Side-chain replacements in a minibinder against Endonuclease I

The target is Endonuclease I from a Paracoccaceae bacterium.

Target sequence: MLEYTIEHKYHPDFIKIINNKVIYLEAKGRFWDYPEYSKYIWIRKVLPEECELVFLFSDPYAPMPAAKKRKDGTKRSHAEWAKKNNFRWFSRDNLPDSWKDATD

Starting binder sequence: SMSRAEIFSDLRRLGRNLVVIGQDIAERIRLLVDKGEESDIDKIEDNLDDQEATVDDVKDLLRKLRQ

The two are predicted to dock like this:
Amino acid sequence: MLEYTIEHKYHPDFIKIINNKVIYLEAKGRFWDYPEYSKYIWIRKVLPEECELVFLFSDPYAPMPAAKKRKDGTKRSHAEWAKKNNFRWFSRDNLPDSWKDATD
Amino acid sequence: SMSRAEIFSDLRRLGRNLVVIGQDIAERIRLLVDKGEESDIDKIEDNLDDQEATVDDVKDLLRKLRQ
């Protein structure tokens, strides 16, 4: 059996150091399509224990693209998707002040 | 109304989406089988729902091409 790999690289929008934890803060307006948001599930699985991927959503209650409509005609929101997949998320309104430092 | 070029552009995008959804389903099934992570059952069902929605979108576009 021959094995081969295809390397993928991830660059977060911001990197913050909070209480000795490395926070990869990903700022998103809305995801544009399924492959974009699917990749974060798998990126999280390879993050070191001291790292956490956290979303900053400008529109957390917007529907996810490519999601199935529920019986009430709605699609799961960005916030619902993040919660179900065990990502912490903030909006601009509730981002902790210590995270607002200009460390970019 | 969509142009033929717009329909083809969407079909290419949705075809790629089906590949990625399928890969996610396969990997989560592997994890369920190999690791016994029952929490993956709900996530596999979500992936299947997203696959179904994508299939429906493709069928809608193919119907437009027949018009």
């Amino acid at each position: 059996m021959l094995e081969y790999t295809i390397e993928h690289k991830y660059h977060p929008d911001f990197i913050k150091i909070i209480n000795n934890k490395v926070i990869y803060l990903e700022a998103k307006g809305r995801f544009w399509d399924y492959p974009e948001y699917s990749k974060y599930i798998w990126i999280r699985k390879v993050l070191p224990e001291e790292c956490e991927l956290v979303f900053l959503f400008s529109d957390p209650y917007a529907p996810m693209p490519a999601a199935k409509k529920r019986k009430d005609g709605t699609k799961r929101s960005h916030a619902e998707w993040a919660k179900k997949n065990n990502f912490r998320w903030f909006s601009r309104d509730n981002l902790p002040d210590s995270w607002k430092d200009a460390t970019d | 109304s969509m142009s033929r070029a717009e329909i083809f552009s969407d079909l290419r995008r949705l075809g790629r989406n089906l590949v990625v959804i399928g890969q996610d389903i396969a990997e989560r099934i592997r994890l369920l089988v190999d690791k016994g992570e029952e929490s993956d059952i709900d996530k596999i069902e979500d992936n299947l729902d997203d696959q179904e929605a994508t299939v429906d979108d493709v069928k809608d576009l193919l119907r437009k091409l027949r018009q």

All structures and binding outcomes described here are computed predictions, and none comes from an assay.

1. The first mutant carries Asp46→Tyr in the binder's second helix, where the aspartate lies against the target's Lys84 and forms a salt bridge with it. The computed result is much weaker binding than that of the starting design, which remains the template for further replacements. No reliable bound structure emerges. A bulky, neutral ring cannot supply the charge pairing, and this is the likely cost.

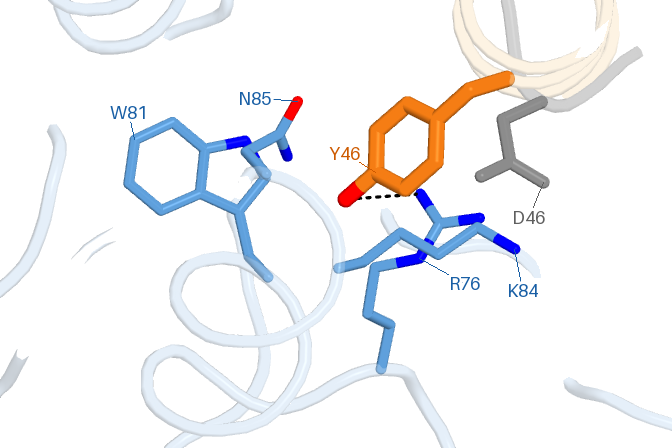
Asp46→Tyr beside the target's Arg76, Trp81, Lys84 and Asn85, with the old side chain gray, the new one orange and target residues blue. Dashes in these pictures mark polar contacts in a single prediction; the text counts only contacts that most of the models share.

2. Asp46→Glu + Glu52→Asp + Ala53→Lys alters the partner of the target's Lys84 and two neighbors of its Lys68, which pairs with Glu52 and touches Ala53. The combination can be thought of as a large downgrade to predicted binding. The model cannot place this mutant with confidence. A shorter acid and a new positive charge beside Lys68 are both plausible causes, but their effects cannot be separated.

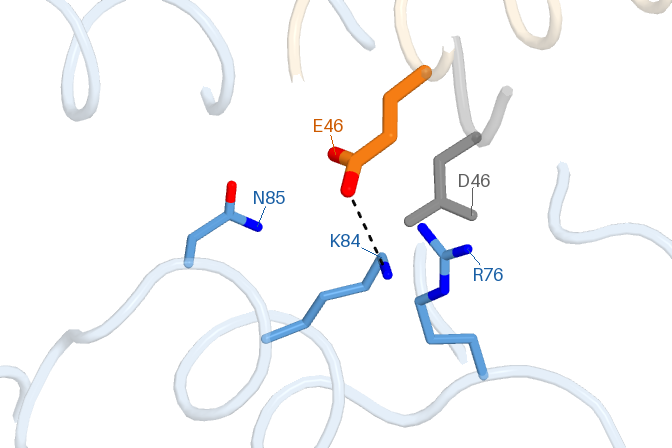
Asp46→Glu with the target's Arg76, Lys84 and Asn85.

3. In Arg13→Met + Lys43→Gln + Asp49→Glu, the original Arg13, in the first helix, forms a salt bridge with the target's Asp33. Lys43 only grazes the target's Lys84 and Asn86, and Asp49 pairs with its Lys68. Assessed by prediction, this binder underperforms the template. Its position on the target is uncertain. Removing the positive charge opposite Asp33 may be responsible, although either accompanying replacement could contribute.

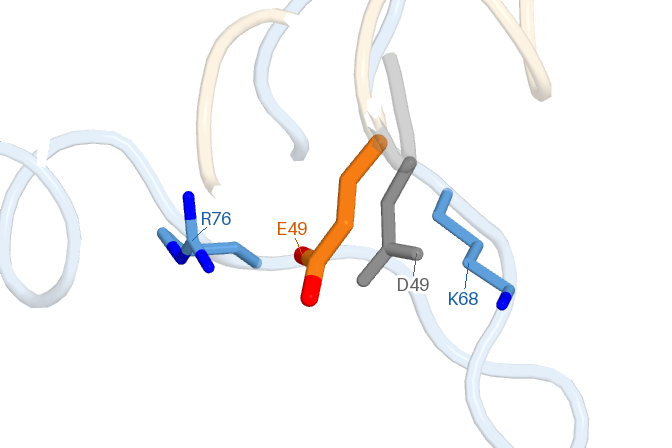
Asp49→Glu with the target's Lys68 and Arg76.

4. Arg28→Trp + Asp46→Glu replaces a first-helix arginine resting on the target's Trp42, together with the aspartate paired with its Lys84. Placed in the template, the pair leaves predicted binding about where it was and is not retained. Trp28 spreads across the target's Ile41, Trp42 and Lys45, while Glu46 turns to a salt bridge with Arg76 and a hydrogen bond to Asn85. The binder's Leu31 and Lys43 also gain contacts. A longer acid can thus be accommodated at position 46 in this setting, though a gain at one site could mask a loss at the other.

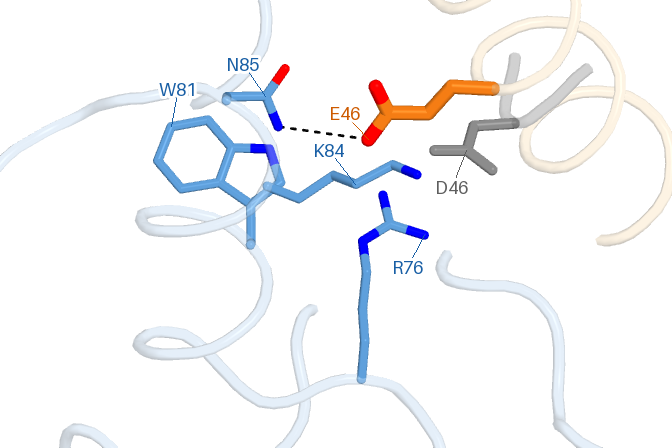
Asp46→Glu among the target's Arg76, Trp81, Lys84 and Asn85.

5. Asp42→Ala + Lys43→Glu + Glu52→Ser changes two binder residues that scarcely reach the target around Lys84, and a third that forms a salt bridge with its Lys68. Weaker binding is computed for this mutant. No dependable complex is obtained. Serine cannot pair with Lys68 as glutamate does, which suggests a cause, but the charge changes at positions 42 and 43 may matter too.

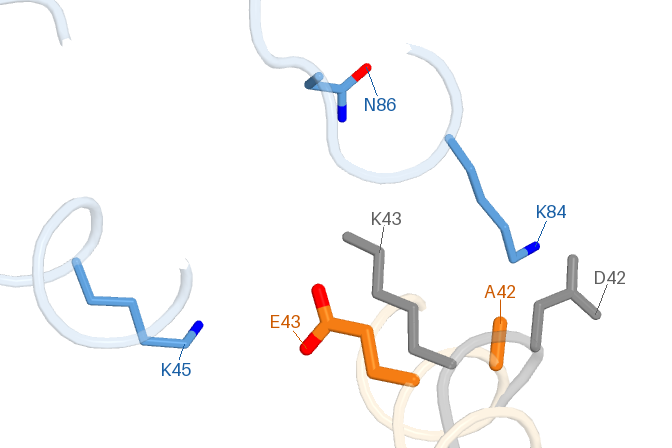
Lys43→Glu and Asp42→Ala near the target's Lys45, Lys84 and Asn86.

6. Arg28→Phe returns to the residue lying against the target's Trp42, this time on its own. It amounts to an upgrade in predicted binding, and the mutant becomes the template. Phe28 contacts both Ile41 and Trp42 of the target. Elsewhere, the binder's Arg16 meets Pro35, its Leu31 meets Lys45, and its Asp50 hydrogen-bonds to the backbone of Lys68. An aromatic ring probably suits this hydrophobic patch better than a charged side chain, particularly with the target's Lys45 nearby.

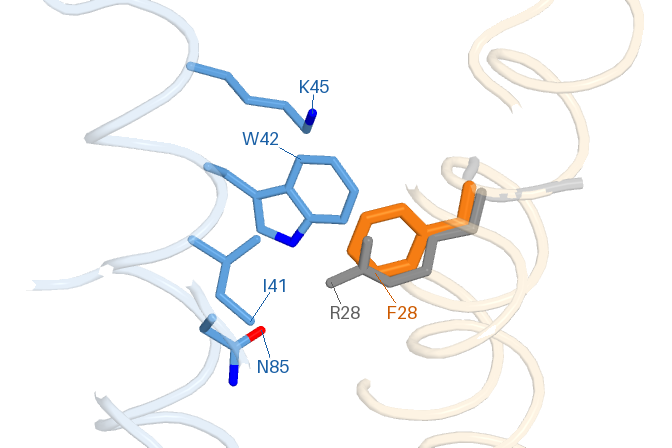
Arg28→Phe with the target's Ile41, Trp42, Lys45 and Asn85.

7. Asn17→Pro + Phe28→Leu + Asp46→Gln affects a hydrogen bond to the target's Asp33, the ring against its Ile41 and Trp42, and the salt bridge to its Lys84. In the predictions, this binder falls far short of the template. The bound arrangement is unresolved. Each replacement has a possible cost: proline disrupts helical hydrogen bonding, leucine offers less surface than phenylalanine, and glutamine lacks the charge of aspartate.

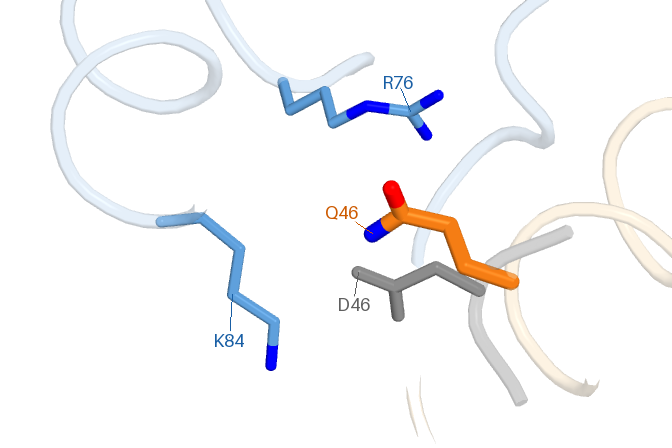
Asp46→Gln with the target's Arg76 and Lys84.

8. Lys43→Gln + Asp50→Glu + Ala53→Gly lies entirely in the second helix. In the template, Lys43 touches the target's Asn85 and sits close to the like charge of its Arg44. Asp50 bonds to the target's Arg76 and Lys68 backbone, and Ala53 rests against Lys68. Together the replacements shift predicted binding favorably, and all three pass into the new template. Gln43 meets the target's Ile41, while Glu50 reaches Tyr34, Tyr37 and Ala66 and hydrogen-bonds to Tyr37. Gly53 makes only glancing contact with the Ala66 to Lys68 loop, and the first helix gives up some contact with Tyr34 and Pro35. Relief of repulsion, a longer reach and extra room for the loop may all help, but none is tested alone.

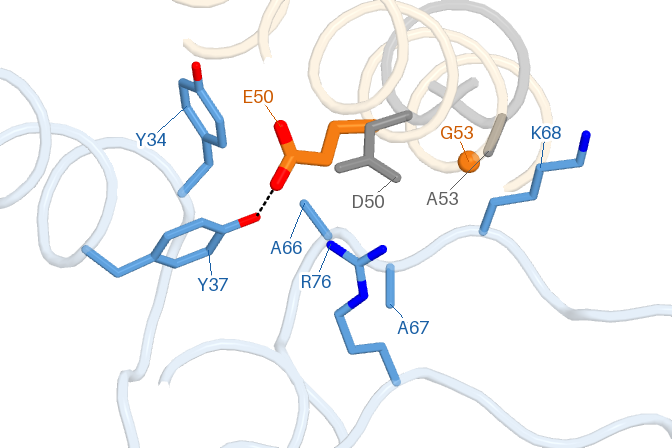
Asp50→Glu and Ala53→Gly with the target's Tyr34, Tyr37, Ala66, Ala67, Lys68 and Arg76.

9. Ile21→Phe enlarges a first-helix residue that sits against the target's Tyr34. The calculation gives much weaker binding, so isoleucine stays. Phe21 still touches Tyr34, and the binder's Val20 and Asp46 gain contact with Pro35 and Lys84, respectively. However, its Asp49 loses the salt bridge to the target's Lys68, and its Glu52 no longer lies against that lysine. The larger ring may shift the binder enough to loosen the second helix's hold.

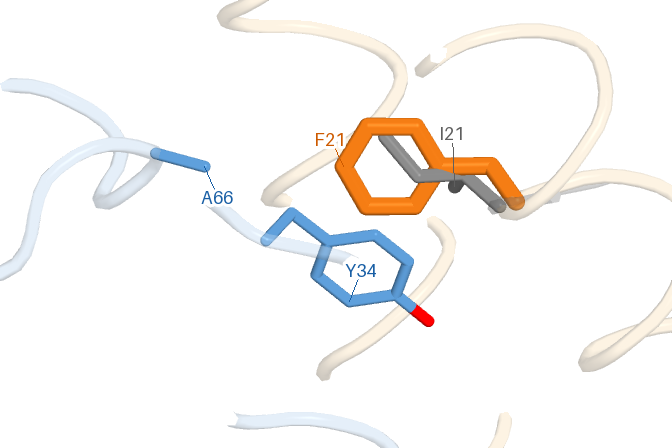
Ile21→Phe with the target's Tyr34 and Ala66.

10. Leu14→Ala + Lys59→Glu changes one residue in each helix, neither in steady contact with the target. The pair counts as a predicted upgrade and is carried forward in the template. The new side chains also stay clear of the target, but nearby contacts rearrange. The binder's Arg13 exchanges its salt bridge with Asp33 for contact with Trp32 and a hydrogen bond to that residue's backbone. Its Arg16 takes over the pairing with Asp33, and its Asn17 loses contacts with Asp33 and Pro35. The benefit appears indirect, perhaps arising from helix packing or overall charge, and cannot be assigned to either replacement.

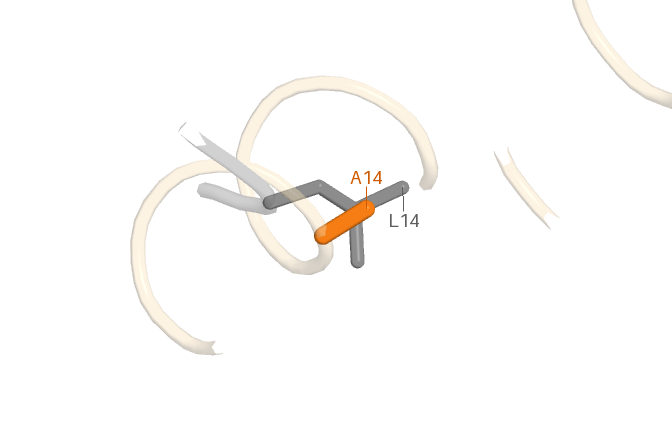
Leu14→Ala, with no target residue close enough to be drawn.

11. Arg66→Lys exchanges one positive residue for another near the binder's C terminus, where the arginine has no lasting target contact. On assessment, the mutant is expected to perform like the template, which is kept. Lys66 is likewise uninvolved, as is reasonable for a conservative change outside the interface.

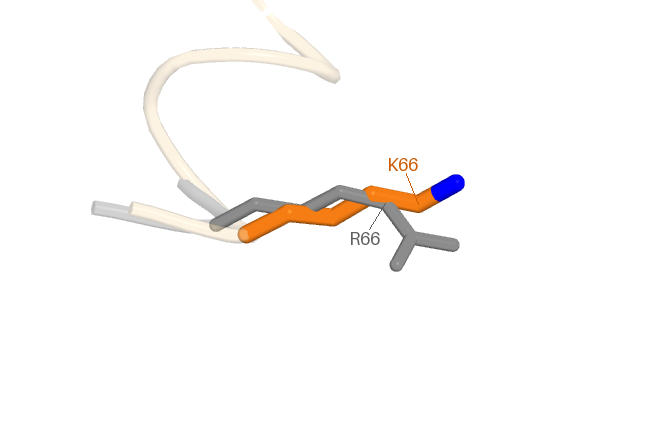
Arg66→Lys, with no target residue within drawing range.

12. Lys64→Ala removes a charge late in the second helix, again at a position without a steady target partner. It leaves modelled binding essentially where it was, and the template stands. Ala64 makes no persistent contact, and a contact gained between the binder's Phe28 and the target's Lys45 brings no evident benefit.

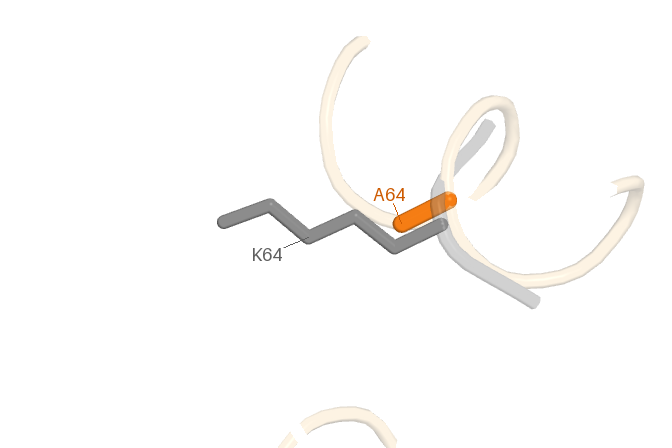
Lys64→Ala, with no target residue near enough to show.

13. Phe8→Asp puts an acid in place of an aromatic residue that lies off the interface, early in the first helix. Computed binding is about unaltered, and the replacement is not adopted. Asp8 does not engage the target, while Phe28 again touches the target's Lys45. Even a drastic chemical change seems to matter little at this position.

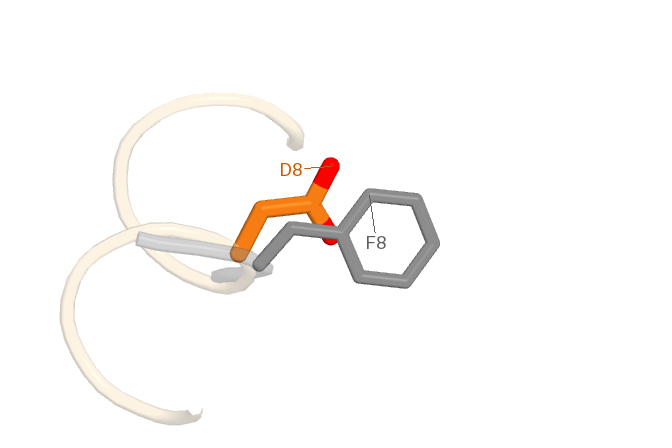
Phe8→Asp, with no target residue in the immediate vicinity.

14. Arg13→Glu reverses the charge of a residue that lies against the target's Trp32 and Asp33 and hydrogen-bonds to the Trp32 backbone. This is a large downgrade to predicted binding, and arginine is retained. Glu13 hardly reaches either residue. The binder's Arg16 also loses its salt bridge to Asp33, and its Asn17 separates from the target's Tyr34. Glutamate cannot donate arginine's hydrogen bond and is probably repelled by Asp33. The earlier mutant containing Met13 is also consistent with a preference for arginine here.

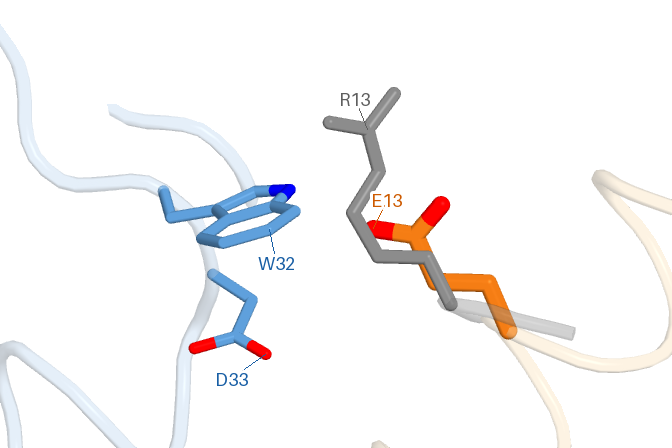
Arg13→Glu with the target's Trp32 and Asp33.

15. Asn47→Tyr + Asp57→Tyr replaces two polar residues of the second helix, the first hydrogen-bonded to the target's Tyr34 and the second paired with its Lys75. The binder is predicted to underperform the template by a wide margin. Tyr47 touches Tyr34 without the hydrogen bond, and Tyr57 finds no steady partner. The binder's Arg13 and Asn17 revert to bonding with Asp33 and lose their hydrogen bonds to the target backbone. Added aromatic surface apparently fails to make up for specific polar interactions, though the share of each replacement is unknown.

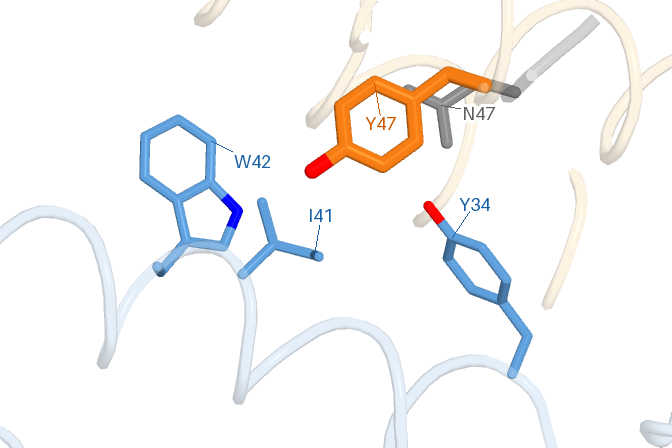
Asn47→Tyr with the target's Tyr34, Ile41 and Trp42.

16. Ile21→Glu + Asp24→Arg + Glu50→Asp changes three binder residues that converge on the target's Tyr34. Asp24 hydrogen-bonds to both Tyr34 and Trp42, and Glu50 to Tyr37. Introduced into the template, the set shifts predicted binding sharply for the worse and is discarded. No trustworthy placement is found. Asp50 is compatible with a modelled complex in earlier designs, so suspicion falls more on the charge introduced at hydrophobic position 21 and the loss of a hydrogen-bond acceptor at position 24.

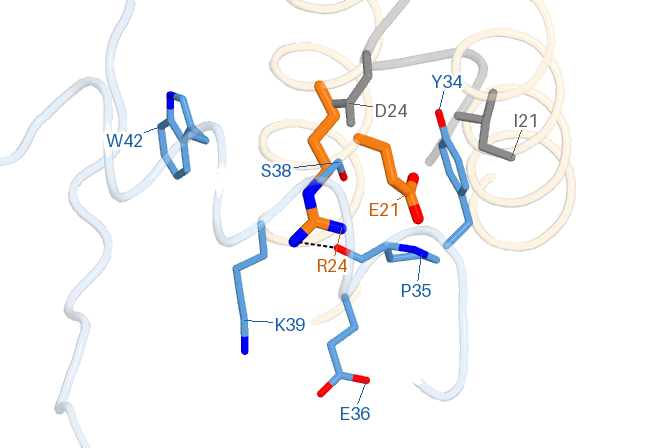
Asp24→Arg and Ile21→Glu with the target's Tyr34, Pro35, Glu36, Ser38, Lys39 and Trp42.

The best design overall is the tenth mutant, which carries Leu14→Ala + Arg28→Phe + Lys43→Gln + Asp50→Glu + Ala53→Gly + Lys59→Glu. It is predicted to bind far better than the starting design, and its interface is modelled with confidence.

Final binder sequence: SMSRAEIFSDLRRAGRNLVVIGQDIAEFIRLLVDKGEESDIDQIEDNLDEQEGTVDDVEDLLRKLRQ

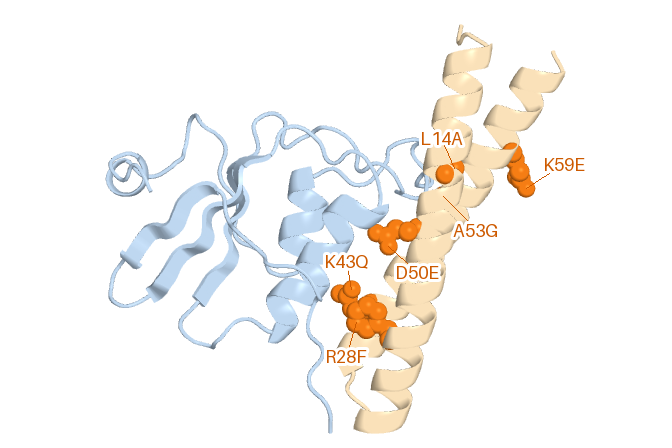
The whole final complex, with the target pale blue, the binder pale orange and the side chains that differ from the start shown as orange spheres.

The predictions favor a binder that surrounds the target's Tyr34 and Trp42 with closely fitted side chains. Tyr34 is met by the compact hydrophobic Val20 and Ile21 and by hydrogen bonds from Asp24, Asn47 and, at its backbone, Asn17. Trp42 is met by Asp24, Glu27, Phe28 and Leu31, and phenylalanine at binder position 28 is the one improvement demonstrated in isolation. Glu50, adopted together with a neutral residue at 43 and glycine at 53, extends the interface to the target's Tyr37.

Around this center, the predictions favor complementary charges. The binder's Arg13 and Arg16 face the target's Trp32 and Asp33. Acids on the second helix meet the target's basic residues, with Asp46 opposite Arg76 and Lys84, Asp49 and Glu52 opposite Lys68, and Asp57 opposite Lys75. Binder positions 8, 64 and 66 tolerate the replacements tried, whereas the pair at 14 and 59 shows that residues outside the interface can still matter. The clearest things to avoid are an acid at 13, a bulky ring at 21 and tyrosine in place of the acid at 46. On the less direct evidence of combined replacements, the predictions also disfavor proline at 17, a charge at 21, arginine at 24, tyrosines at 47 and 57, and changes that weaken the acidic surface facing the target's Lys68.